Designing a minibinder against a Halomonas metallopeptidase domain-containing protein

Target sequence: MKSKNAQNDQLVCDLYGEGVITKQKNLWQSDRHVWNTEQPATAFLAKQLQIKVATTSNVPTASTDGRFIHVNPLWGESLDETTRRFMQAHLVWHCAAGHFRPAPGRENRRWHLACDHEVNVVLMMQGFEMPSQAVLFPACIGKSLIDVYTWLADHPLLGEEVSLDKLLWQADGSGHEEDEIKPLSESSLAQFWQQQAREVVHRYFDTSYLRPLVTSWLSKRW

Starting binder sequence: RIRIIFRILIEALADMMDNQLDDDSIESNREYIEQILEFIVSVSYDDDDDDDDDDDFVELIIRLYRFVRRKLPRRARRRYILDR

A model of the two together, with the target as the first chain:
């Protein structure tokens, strides 16, 4: 117990050292600064979310609850710049779409995959580079979220379709540890993101920074 | 109408993602999609009437094809190497 646990504890401390946490926080914040010129609609939405890089065990990759983006720093070290930017944008646009809202009575894995497809089509339209593992179902282009969810019941996935993120708000209070800032109520959070979606449309309507199909899609989400 | 062509392309792309197609069907679909994409791109660039929704659909289809093709060449490349 003593020497083996001390070695394991020191290895965990070395892996999650303060330098790696700071590096990851700086990288994810830098993505937003780059977007000020290349993806300013995404940058506007992203700055509504606070980045938390932490060693807590509930997030194996990255997640959002509509207030925070949580990043596992070990997983973050495995990403290249393009994949990291896709992942942050993916989480941001989940919030803009209101995907953190509860979906009672729906099968969680299938619902999350349908939400991922919807966001990833948006990211494709906005010009983000898509990693090959991104969830996207070509047969579902043009389908609503509910129709994609229904379609997936009749087209079971070969066991390799896996979401790259977690949506923490979908669980009924099964969310996060005590070190998180207390989240807004669901209705307050929904009103906040509806307002951000309206504002991003207002700012970037009729510009090259927000594609017309994305504008239409945002309007239908809310 | 160009919306009908978009649906045909989306269905062909969905068929290419189906892992149950054989390699000859995948290659025929790829060739078919590229011919239709080349035609749509030429028509879109010649038409100065700026229908923003049609231009967005063209761009979406091009990006979707690139995404599907990236998955497909890896699978087809493996089979091509093994068949040599």
């Amino acid at each position: 117990m003593k020497s083996k646990n001390a070695q394991n504890d020191q290895l965990v401390c070395d892996l999650y050292g303060e330098g790696v946490i700071t590096k990851q926080k700086n990288l994810w914040q830098s993505d937003r600064h780059v977007w000020n010129t290349e993806q300013p609609a995404t940058a506007f939405l992203a700055k509504q979310l606070q980045i938390k890089v932490a060693t807590t065990s509930n997030v194996p990759t990255a997640s959002t609850d509509g207030r925070f983006i949580h990043v596992n720093p070990l997983w973050g070290e495995s990403l290249d710049e393009t994949t990291r930017r896709f992942m942050q944008a993916h989480l941001v646009w989940h919030c803009a779409a209101g995907h953190f809202r509860p979906a009672p009575g729906r099968e969680n894995r299938r619902w999350h995959l349908a939400c991922d497809h919807e966001v990833n089509v948006v990211l494709m339209m906005q010009g983000f580079e898509m990693p090959s593992q991104a969830v996207l179902f070509p047969a579902c282009i043009g389908k609503s979220l509910i129709d994609v969810y229904t379609w997936l019941a009749d087209h079971p996935l070969l066991g390799e379709e896996v979401s790259l993120d977690k949506l923490l708000w979908q669980a009924d209070g099964s969310g996060h540890e005590e070190d998180e800032i207390k989240p807004l109520s669901e209705s307050s959070l929904a009103q906040f993101w509806q307002q951000q979606a309206r504002e991003v449309v207002h700012r970037y309507f009729d510009t090259s920074y927000l594609r017309p199909l994305v504008t239409s899609w945002l309007s239908k989400r809310w | 109408r160009i919306r009908i062509i978009f649906r045909i392309l989306i269905e062909a792309l969905a068929d290419m993602m189906d892992n149950q197609l054989d390699d000859d069907s995948i290659e025929s679909n790829r060739e078919y999609i590229e011919q239709i994409l080349e035609f749509i791109v030429s028509v879109s660039y010649d038409d100065d009437d700026d229908d923003d929704d049609d231009d967005d659909f063209v761009e979406l289809i091009i990006r979707l094809y690139r995404f599907v093709r990236r998955k497909l060449p890896r699978r087809a490349r493996r089979r091509y190497i093994l068949d040599r």

All structures here are computed, and the effect of each substitution is inferred from how a model rates the predicted interface, not from measurement.

Leu60, in the binder's third helix, rests against the target's Met124 and Met125. What happens if round 1 changes Leu60 to Asn? Predicted affinity is far lower, and the model cannot place the binder with confidence. A polar amide is probably a poor partner for greasy methionine side chains. The starting design remains the parent, the best design so far, on which each round builds.

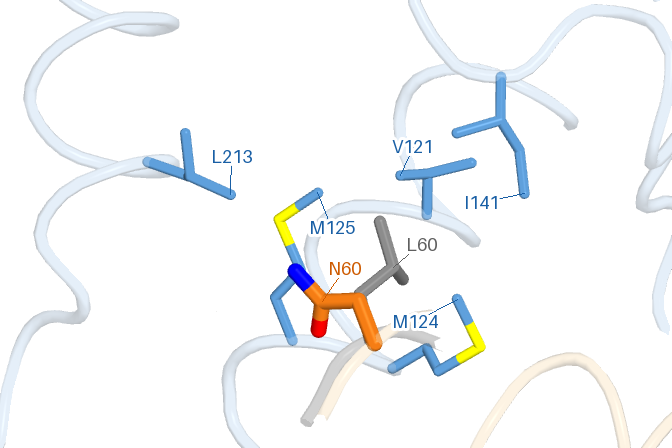
Leu60 to Asn near the target's Val121, Met124, Met125, Ile141 and Leu213, with the old side chain gray, the new one orange and target residues blue. In every panel, a dashed line is a polar contact in that particular model; some don't hold up in repeat predictions, and the text doesn't count them.

Round 2 changes the same Leu60 to Pro. How does a nonpolar ring fare against the methionines? This is expected to hurt badly, and no reliable binding arrangement emerges. Proline lacks leucine's reach and cannot donate a helical backbone hydrogen bond, so it may spoil both packing and helix. Leu60 stays.

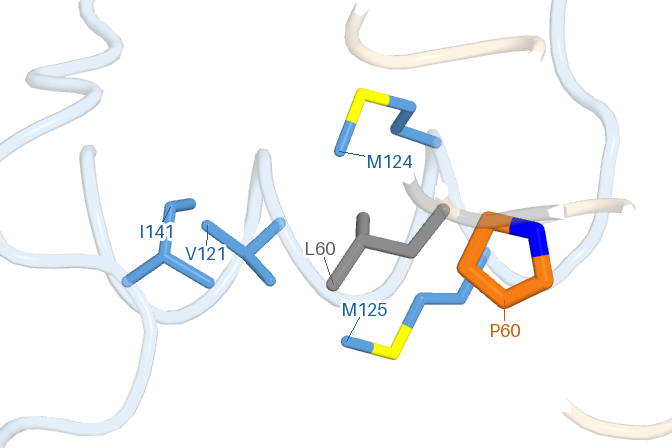
Leu60 to Pro near the target's Val121, Met124, Met125 and Ile141.

Further along that helix, Phe67 lies against the target's Met124, Met130 and Leu136. What does Phe67 to Gly do in round 3? It is expected to reduce affinity sharply, leaving the binder's position uncertain. Glycine has no side chain to cover this hydrophobic patch and also tends to loosen helices. The parent is unchanged.

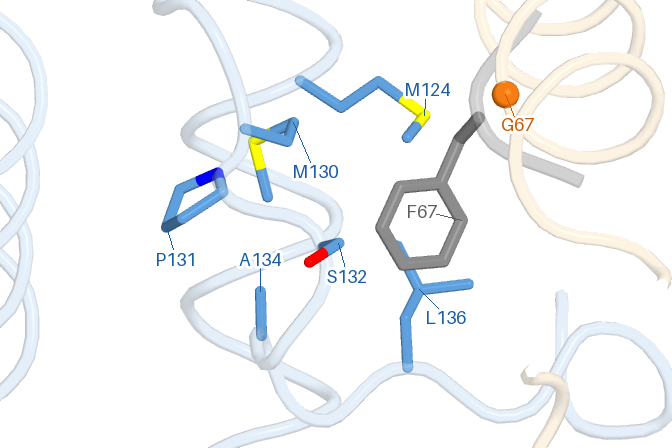
Phe67 to Gly, overlaid on the parent's pose, near the target's Met124, Met130 and Leu136.

In the binder's first helix, Ala14 touches the target's Pro138 and Ala139. What follows when round 4 changes Ala14 to Gln? Predicted affinity is higher, and this design becomes the parent. Gln14 keeps those contacts, reaches the target's Trp151 and hydrogen bonds to the backbone of Ala139. Its length and amide group probably let it use surface that alanine cannot. Elsewhere, the binder's Phe57 and Leu60 pick up the target's Ile141, and Leu60 also meets Val121, while the binder's Asp52 leaves the target's Pro212.

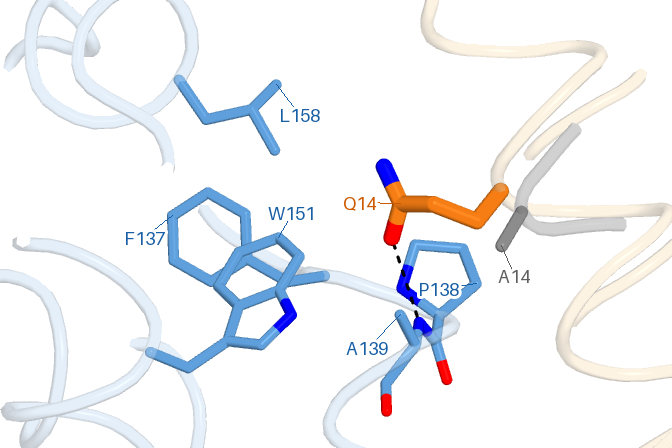
Ala14 to Gln near the target's Pro138, Ala139 and Trp151.

Round 5 combines Phe57 to Trp, Phe67 to Leu, Arg70 to Thr and Lys71 to Asn. In the parent, Phe57 touches the target's Ile141, and Phe67 covers its Met124, Met130, Ser132, Ala134 and Leu136. Arg70 and Lys71 hydrogen bond to the target backbone at Met130 and Ser132, respectively. What is the net effect? The set is expected to hurt greatly and is dropped. The model finds no dependable complex. Losing the ring at 67 and shortening the hydrogen bond donors could both contribute, but no single substitution can be blamed.

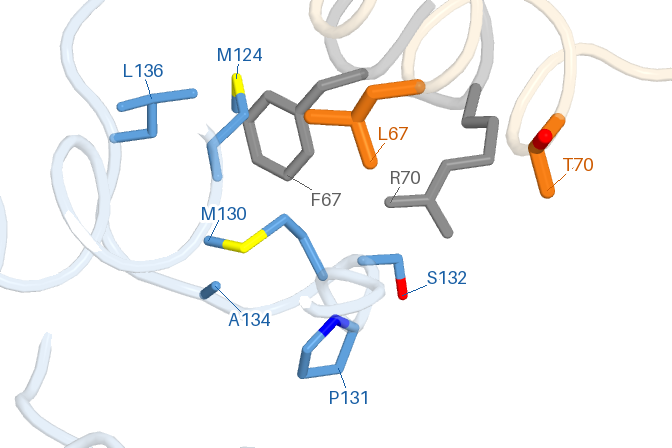
Phe67 to Leu and Arg70 to Thr near the target's Met124, Met130, Ser132 and Leu136.

What if round 6 changes only Phe67 to Ala, on that same patch around the target's Met130 and Leu136? Predicted affinity falls a long way, with no trustworthy placement, so Phe67 is kept. Alanine suits helices well, which suggests that missing hydrophobic bulk is enough to explain both this result and the glycine one.

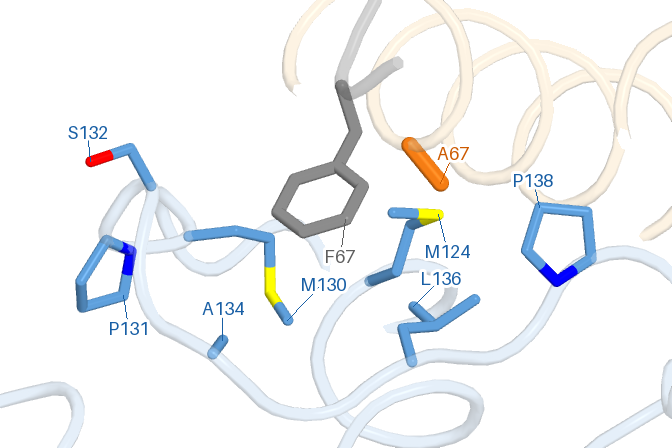
Phe67 to Ala, overlaid on the parent's pose, near the target's Met124, Met130 and Leu136.

The binder's Ile10 contacts the target's Ile141. How does round 7, Ile10 to Leu, compare? The substitution is expected to enhance affinity and is carried forward. Leu10 touches the target's Pro138 as well as Ile141, and the binder's Leu64 gains the target's Leu136. Leucine is the same size but branches farther from the backbone, a shape that likely fits this nonpolar surface more closely.

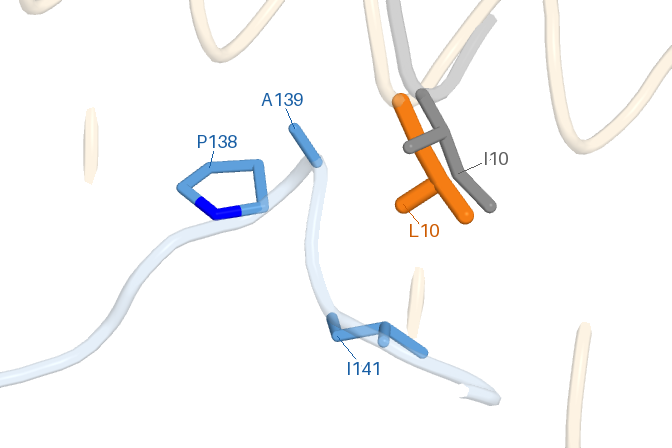
Ile10 to Leu near the target's Pro138, Ala139 and Ile141.

Round 8 changes Phe67 to Trp. What does a larger ring do where phenylalanine spans the target's Met124, Met130, Ser132, Ala134 and Leu136? Predicted affinity is about the same, and the parent stands. Trp67 covers most of that patch and hydrogen bonds to the backbone of Met130 and Pro131, but loses Ser132, while the binder's Leu64 loses the target's Leu136. The gains and losses may cancel.

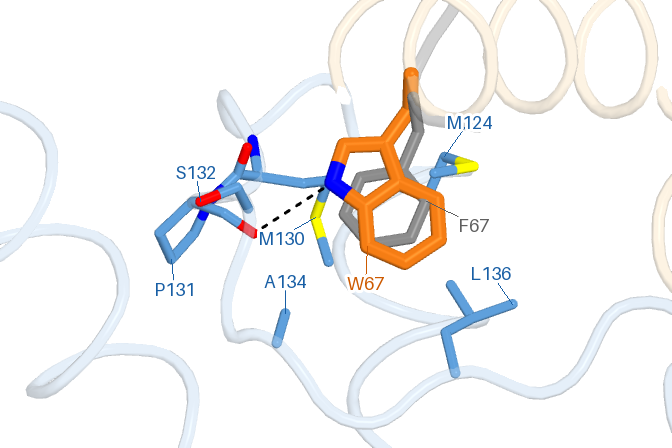
Phe67 to Trp near the target's Met124, Met130, Pro131 and Leu136.

Round 9 brings Leu10 to Tyr, Glu11 to Thr, Leu13 to Gln and Phe57 to Leu. On the target, Leu10 contacts Pro138 and Ile141, Glu11 grazes Ala139, Leu13 meets Pro138, and Phe57 meets Ile141 and Leu213. Where does this leave the design? Its predicted affinity is much lower, and the binder is no longer convincingly placed. Tyrosine may crowd position 10, and glutamine may suit the proline ring poorly, though neither is tested alone. None of these substitutions is kept.

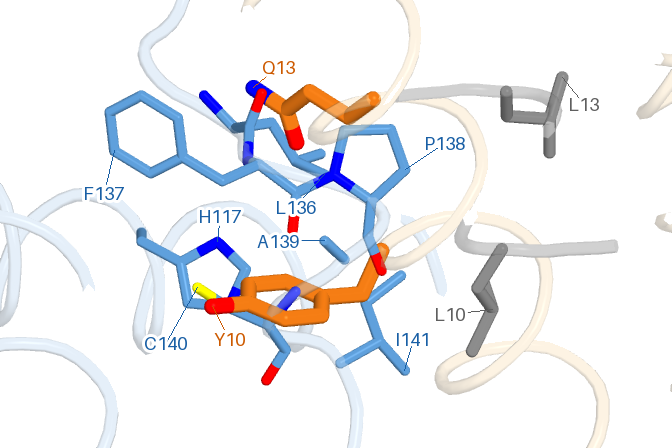
Leu10 to Tyr and Leu13 to Gln, overlaid on the parent's pose, near the target's Pro138, Ala139 and Ile141.

What comes of Phe57 to Val in round 10, given that the ring touches the target's Ile141 and Leu213? It is expected to make little difference, and the parent is retained. Val57 keeps Leu213 and gives up Ile141. A small hydrophobic side chain seems sufficient here, perhaps because other binder residues also cover Ile141.

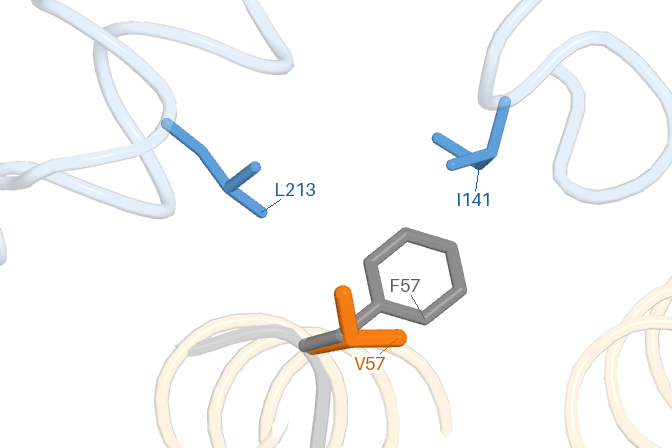
Phe57 to Val near the target's Ile141 and Leu213.

The binder's Glu11 only brushes the target's Ala139. What does round 11 yield with Glu11 to Phe? Predicted affinity hardly moves, so Glu11 stays. Phe11 does settle against Ala139, and the binder's Leu60 gains the target's Leu213. An alanine probably offers a ring too little surface to matter.

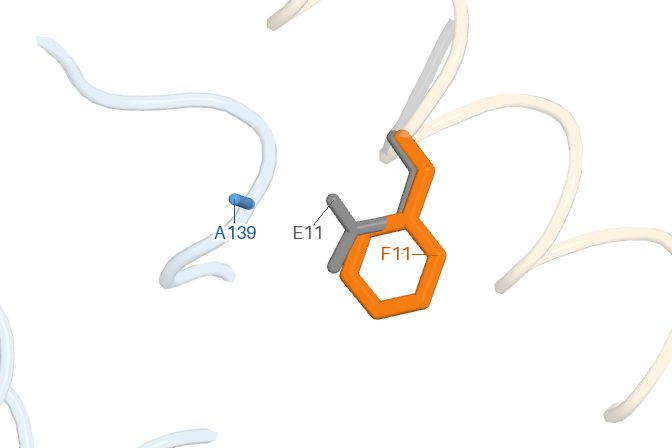
Glu11 to Phe beside the target's Ala139.

Round 12 tries Leu10 to Phe, Glu11 to Met, Asp53 to Glu and Arg70 to Lys. In the parent, these positions meet the target at Pro138 and Ile141, at Ala139 (faintly), at Leu213 and at the Met130 backbone, respectively. How does the combination do? It is expected to reduce affinity and is set aside. Glu53 and Lys70 preserve the old contacts, and Lys70 adds a salt bridge to the target's Glu129. However, the binder shifts, bringing its Tyr32 and Gln35 onto the target's Pro138. Phe10 and Met11 make no lasting contact, Leu13 leaves Pro138, and Arg7 loses its hydrogen bonds to the target backbone at Ala139 and Ile141. A bulky ring at 10 could be displacing the first helix, though this round cannot isolate it.

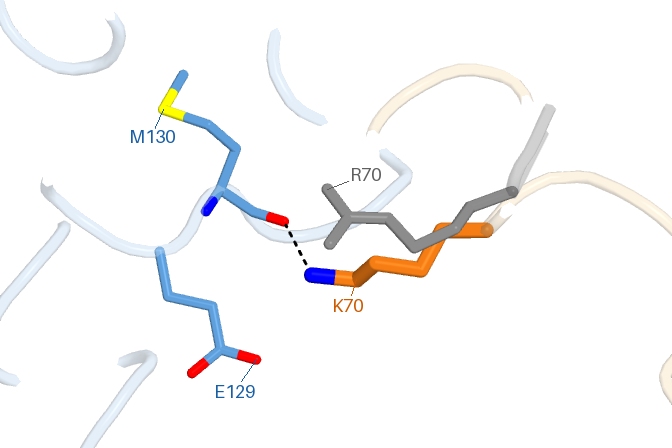
Arg70 to Lys near the target's Glu129 and Met130.

Round 13 makes Ile4 to Ala, Ser25 to Gln, Phe67 to Trp and Pro73 to Ala. Of the old residues, only Phe67 consistently touches the target, on the patch around Met124, Met130 and Leu136. What is the result? Together they are expected to help, and the variant becomes the parent. Trp67 covers the whole patch and hydrogen bonds to the Pro131 backbone, while the other new residues make no stable contact. The binder's Arg74 gains the target's Gln133, and Leu60 loses the target's Val121. Since Trp67 alone was neutral, the contacts do not readily explain the gain. Removing a proline may steady the third helix, but the credit belongs to the set.

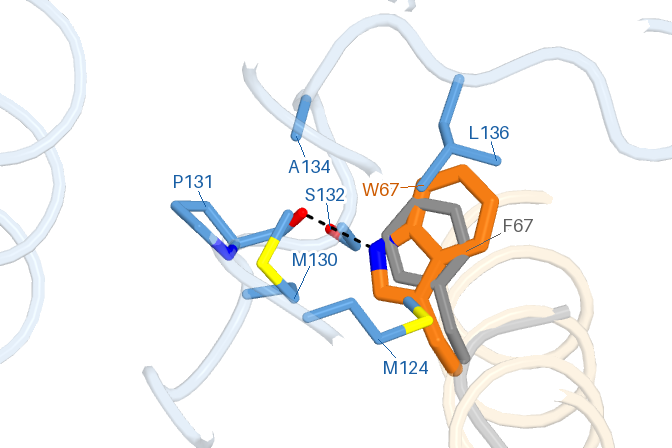
Phe67 to Trp near the target's Met124, Met130, Pro131, Ser132, Ala134 and Leu136.

The binder's Arg63 leans on the target's Met124 and hydrogen bonds to the backbone of Met124 and Met125. What does Arg63 to Tyr bring in round 14? Predicted affinity is lower, so Arg63 remains. Tyr63 touches Met124 and Met130 and bonds instead to the backbone of Phe128 and Met130. The binder's Arg75 gains packing against the target's Glu160, but Trp67 loses Met124. Arginine's positive charge likely suits the carbonyls near the end of the target's helix, and tyrosine may also compete with Trp67 for space.

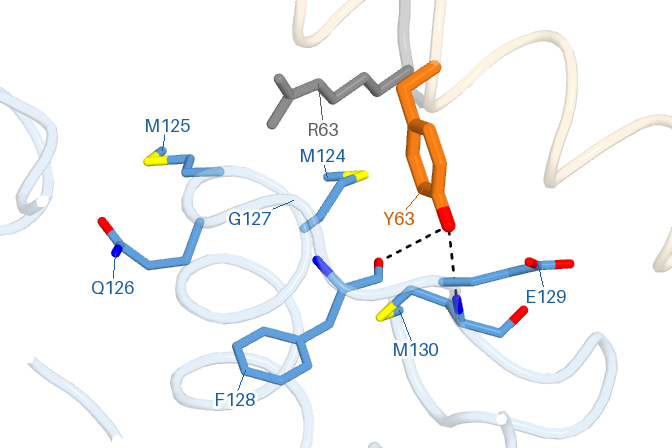
Arg63 to Tyr near the target's Met124, Met125, Phe128 and Met130.

Ser28, in the binder's second helix, has no regular contact with the target. Does Ser28 to Arg matter in round 15? Predicted affinity is essentially unchanged, and the parent carries on. Arg28 finds no steady partner on the target either, which probably explains the result.

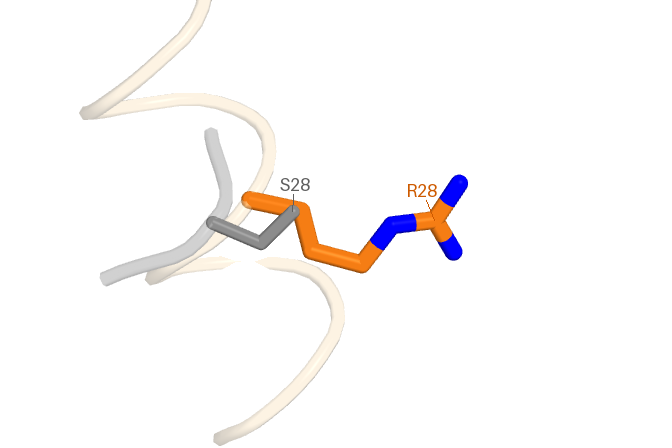
Ser28 to Arg, with no target residue close enough to be drawn.

The binder's Met17 lies on the target's Pro138. What happens with Met17 to Val in round 16? This is expected neither to help nor to hurt, and it is not adopted. Val17 only skims the target's Pro138 and Leu158. The binder's Leu60 regains the target's Val121, while Trp67 and Arg74 lose the target's Ala134 and Gln133. Methionine's reach seems dispensable, perhaps because its neighbors still cover Pro138.

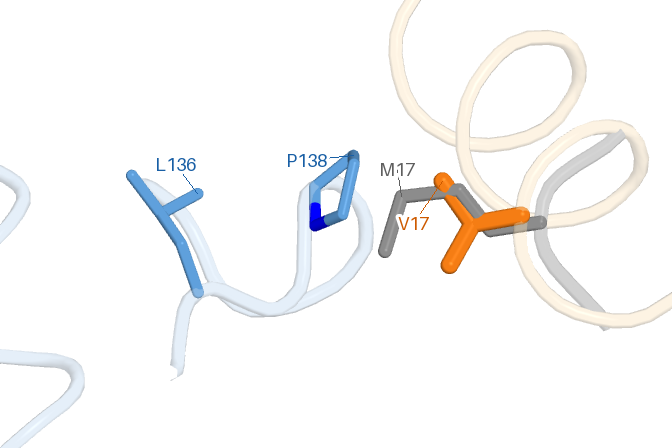
Met17 to Val near the target's Leu136 and Pro138.

The binder's Leu13 also rests on the target's Pro138. How does round 17, Leu13 to Ile, turn out? Predicted affinity stays about level, and Leu13 is kept. Ile13 holds the same contact, so branching appears to matter less than at position 10. Other changes, including the binder's Asp18 meeting the target's Leu157 and Arg70 losing its bond to the target's Met130, have no clear net effect.

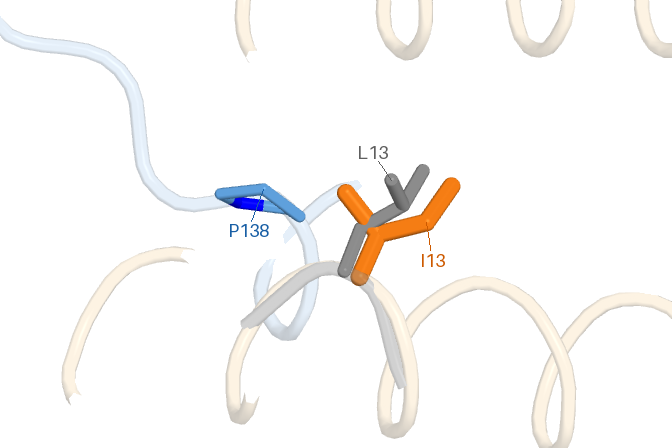
Leu13 to Ile beside the target's Pro138.

The binder's Asp56 sits against the target's Arg211, Pro212 and Leu213, with a salt bridge to Arg211 and a hydrogen bond to the Leu213 backbone. What does Asp56 to Glu do in round 18? It is expected to leave affinity much as it is, and the parent stays. Glu56 keeps the packing and salt bridge but loses the hydrogen bond, suggesting that this bond adds little.

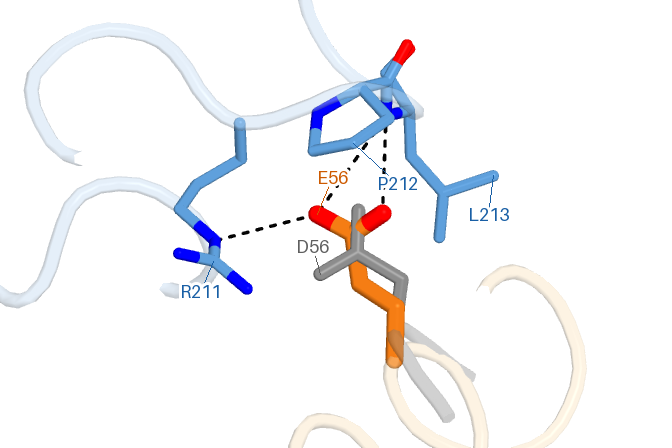
Asp56 to Glu near the target's Arg211, Pro212 and Leu213.

The best design overall comes from round 13, with a confidently modelled interface and a predicted affinity far higher than the starting binder's. It carries Ile4 to Ala, Ile10 to Leu, Ala14 to Gln, Ser25 to Gln, Phe67 to Trp and Pro73 to Ala.

Final binder sequence: RIRAIFRILLEALQDMMDNQLDDDQIESNREYIEQILEFIVSVSYDDDDDDDDDDDFVELIIRLYRWVRRKLARRARRRYILDR

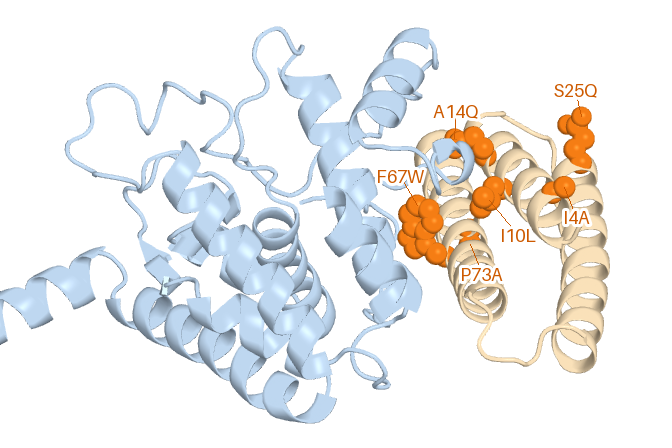
The whole final complex, with the target pale blue, the binder pale orange and side chains that differ from the start as orange spheres.

The predictions favor a binder whose third helix lays hydrophobic side chains across the target's Met124, Met125, Met130, Leu136 and Ile141. That means leucine at 60, supported by Leu64, and a large aromatic at 67, either phenylalanine or tryptophan. In the first helix, they favor leucine at 10 against the target's Pro138 and Ile141, and glutamine at 14 to reach its Trp151 and the Ala139 backbone.

Around this core, arginine is preferred to tyrosine at 63. The binder's Arg7, Arg70 and Lys71 also bond to the target backbone, though none is tested alone. Either acidic residue serves at 56, opposite the target's Arg211, and positions 11, 13, 17, 28 and 57 each tolerate the single substitution tried.

The predictions argue against asparagine or proline at 60, against glycine or alanine at 67 and, less certainly, against aromatic rings at 10. They also show that an added contact need not raise predicted affinity, particularly when it comes at the cost of existing packing.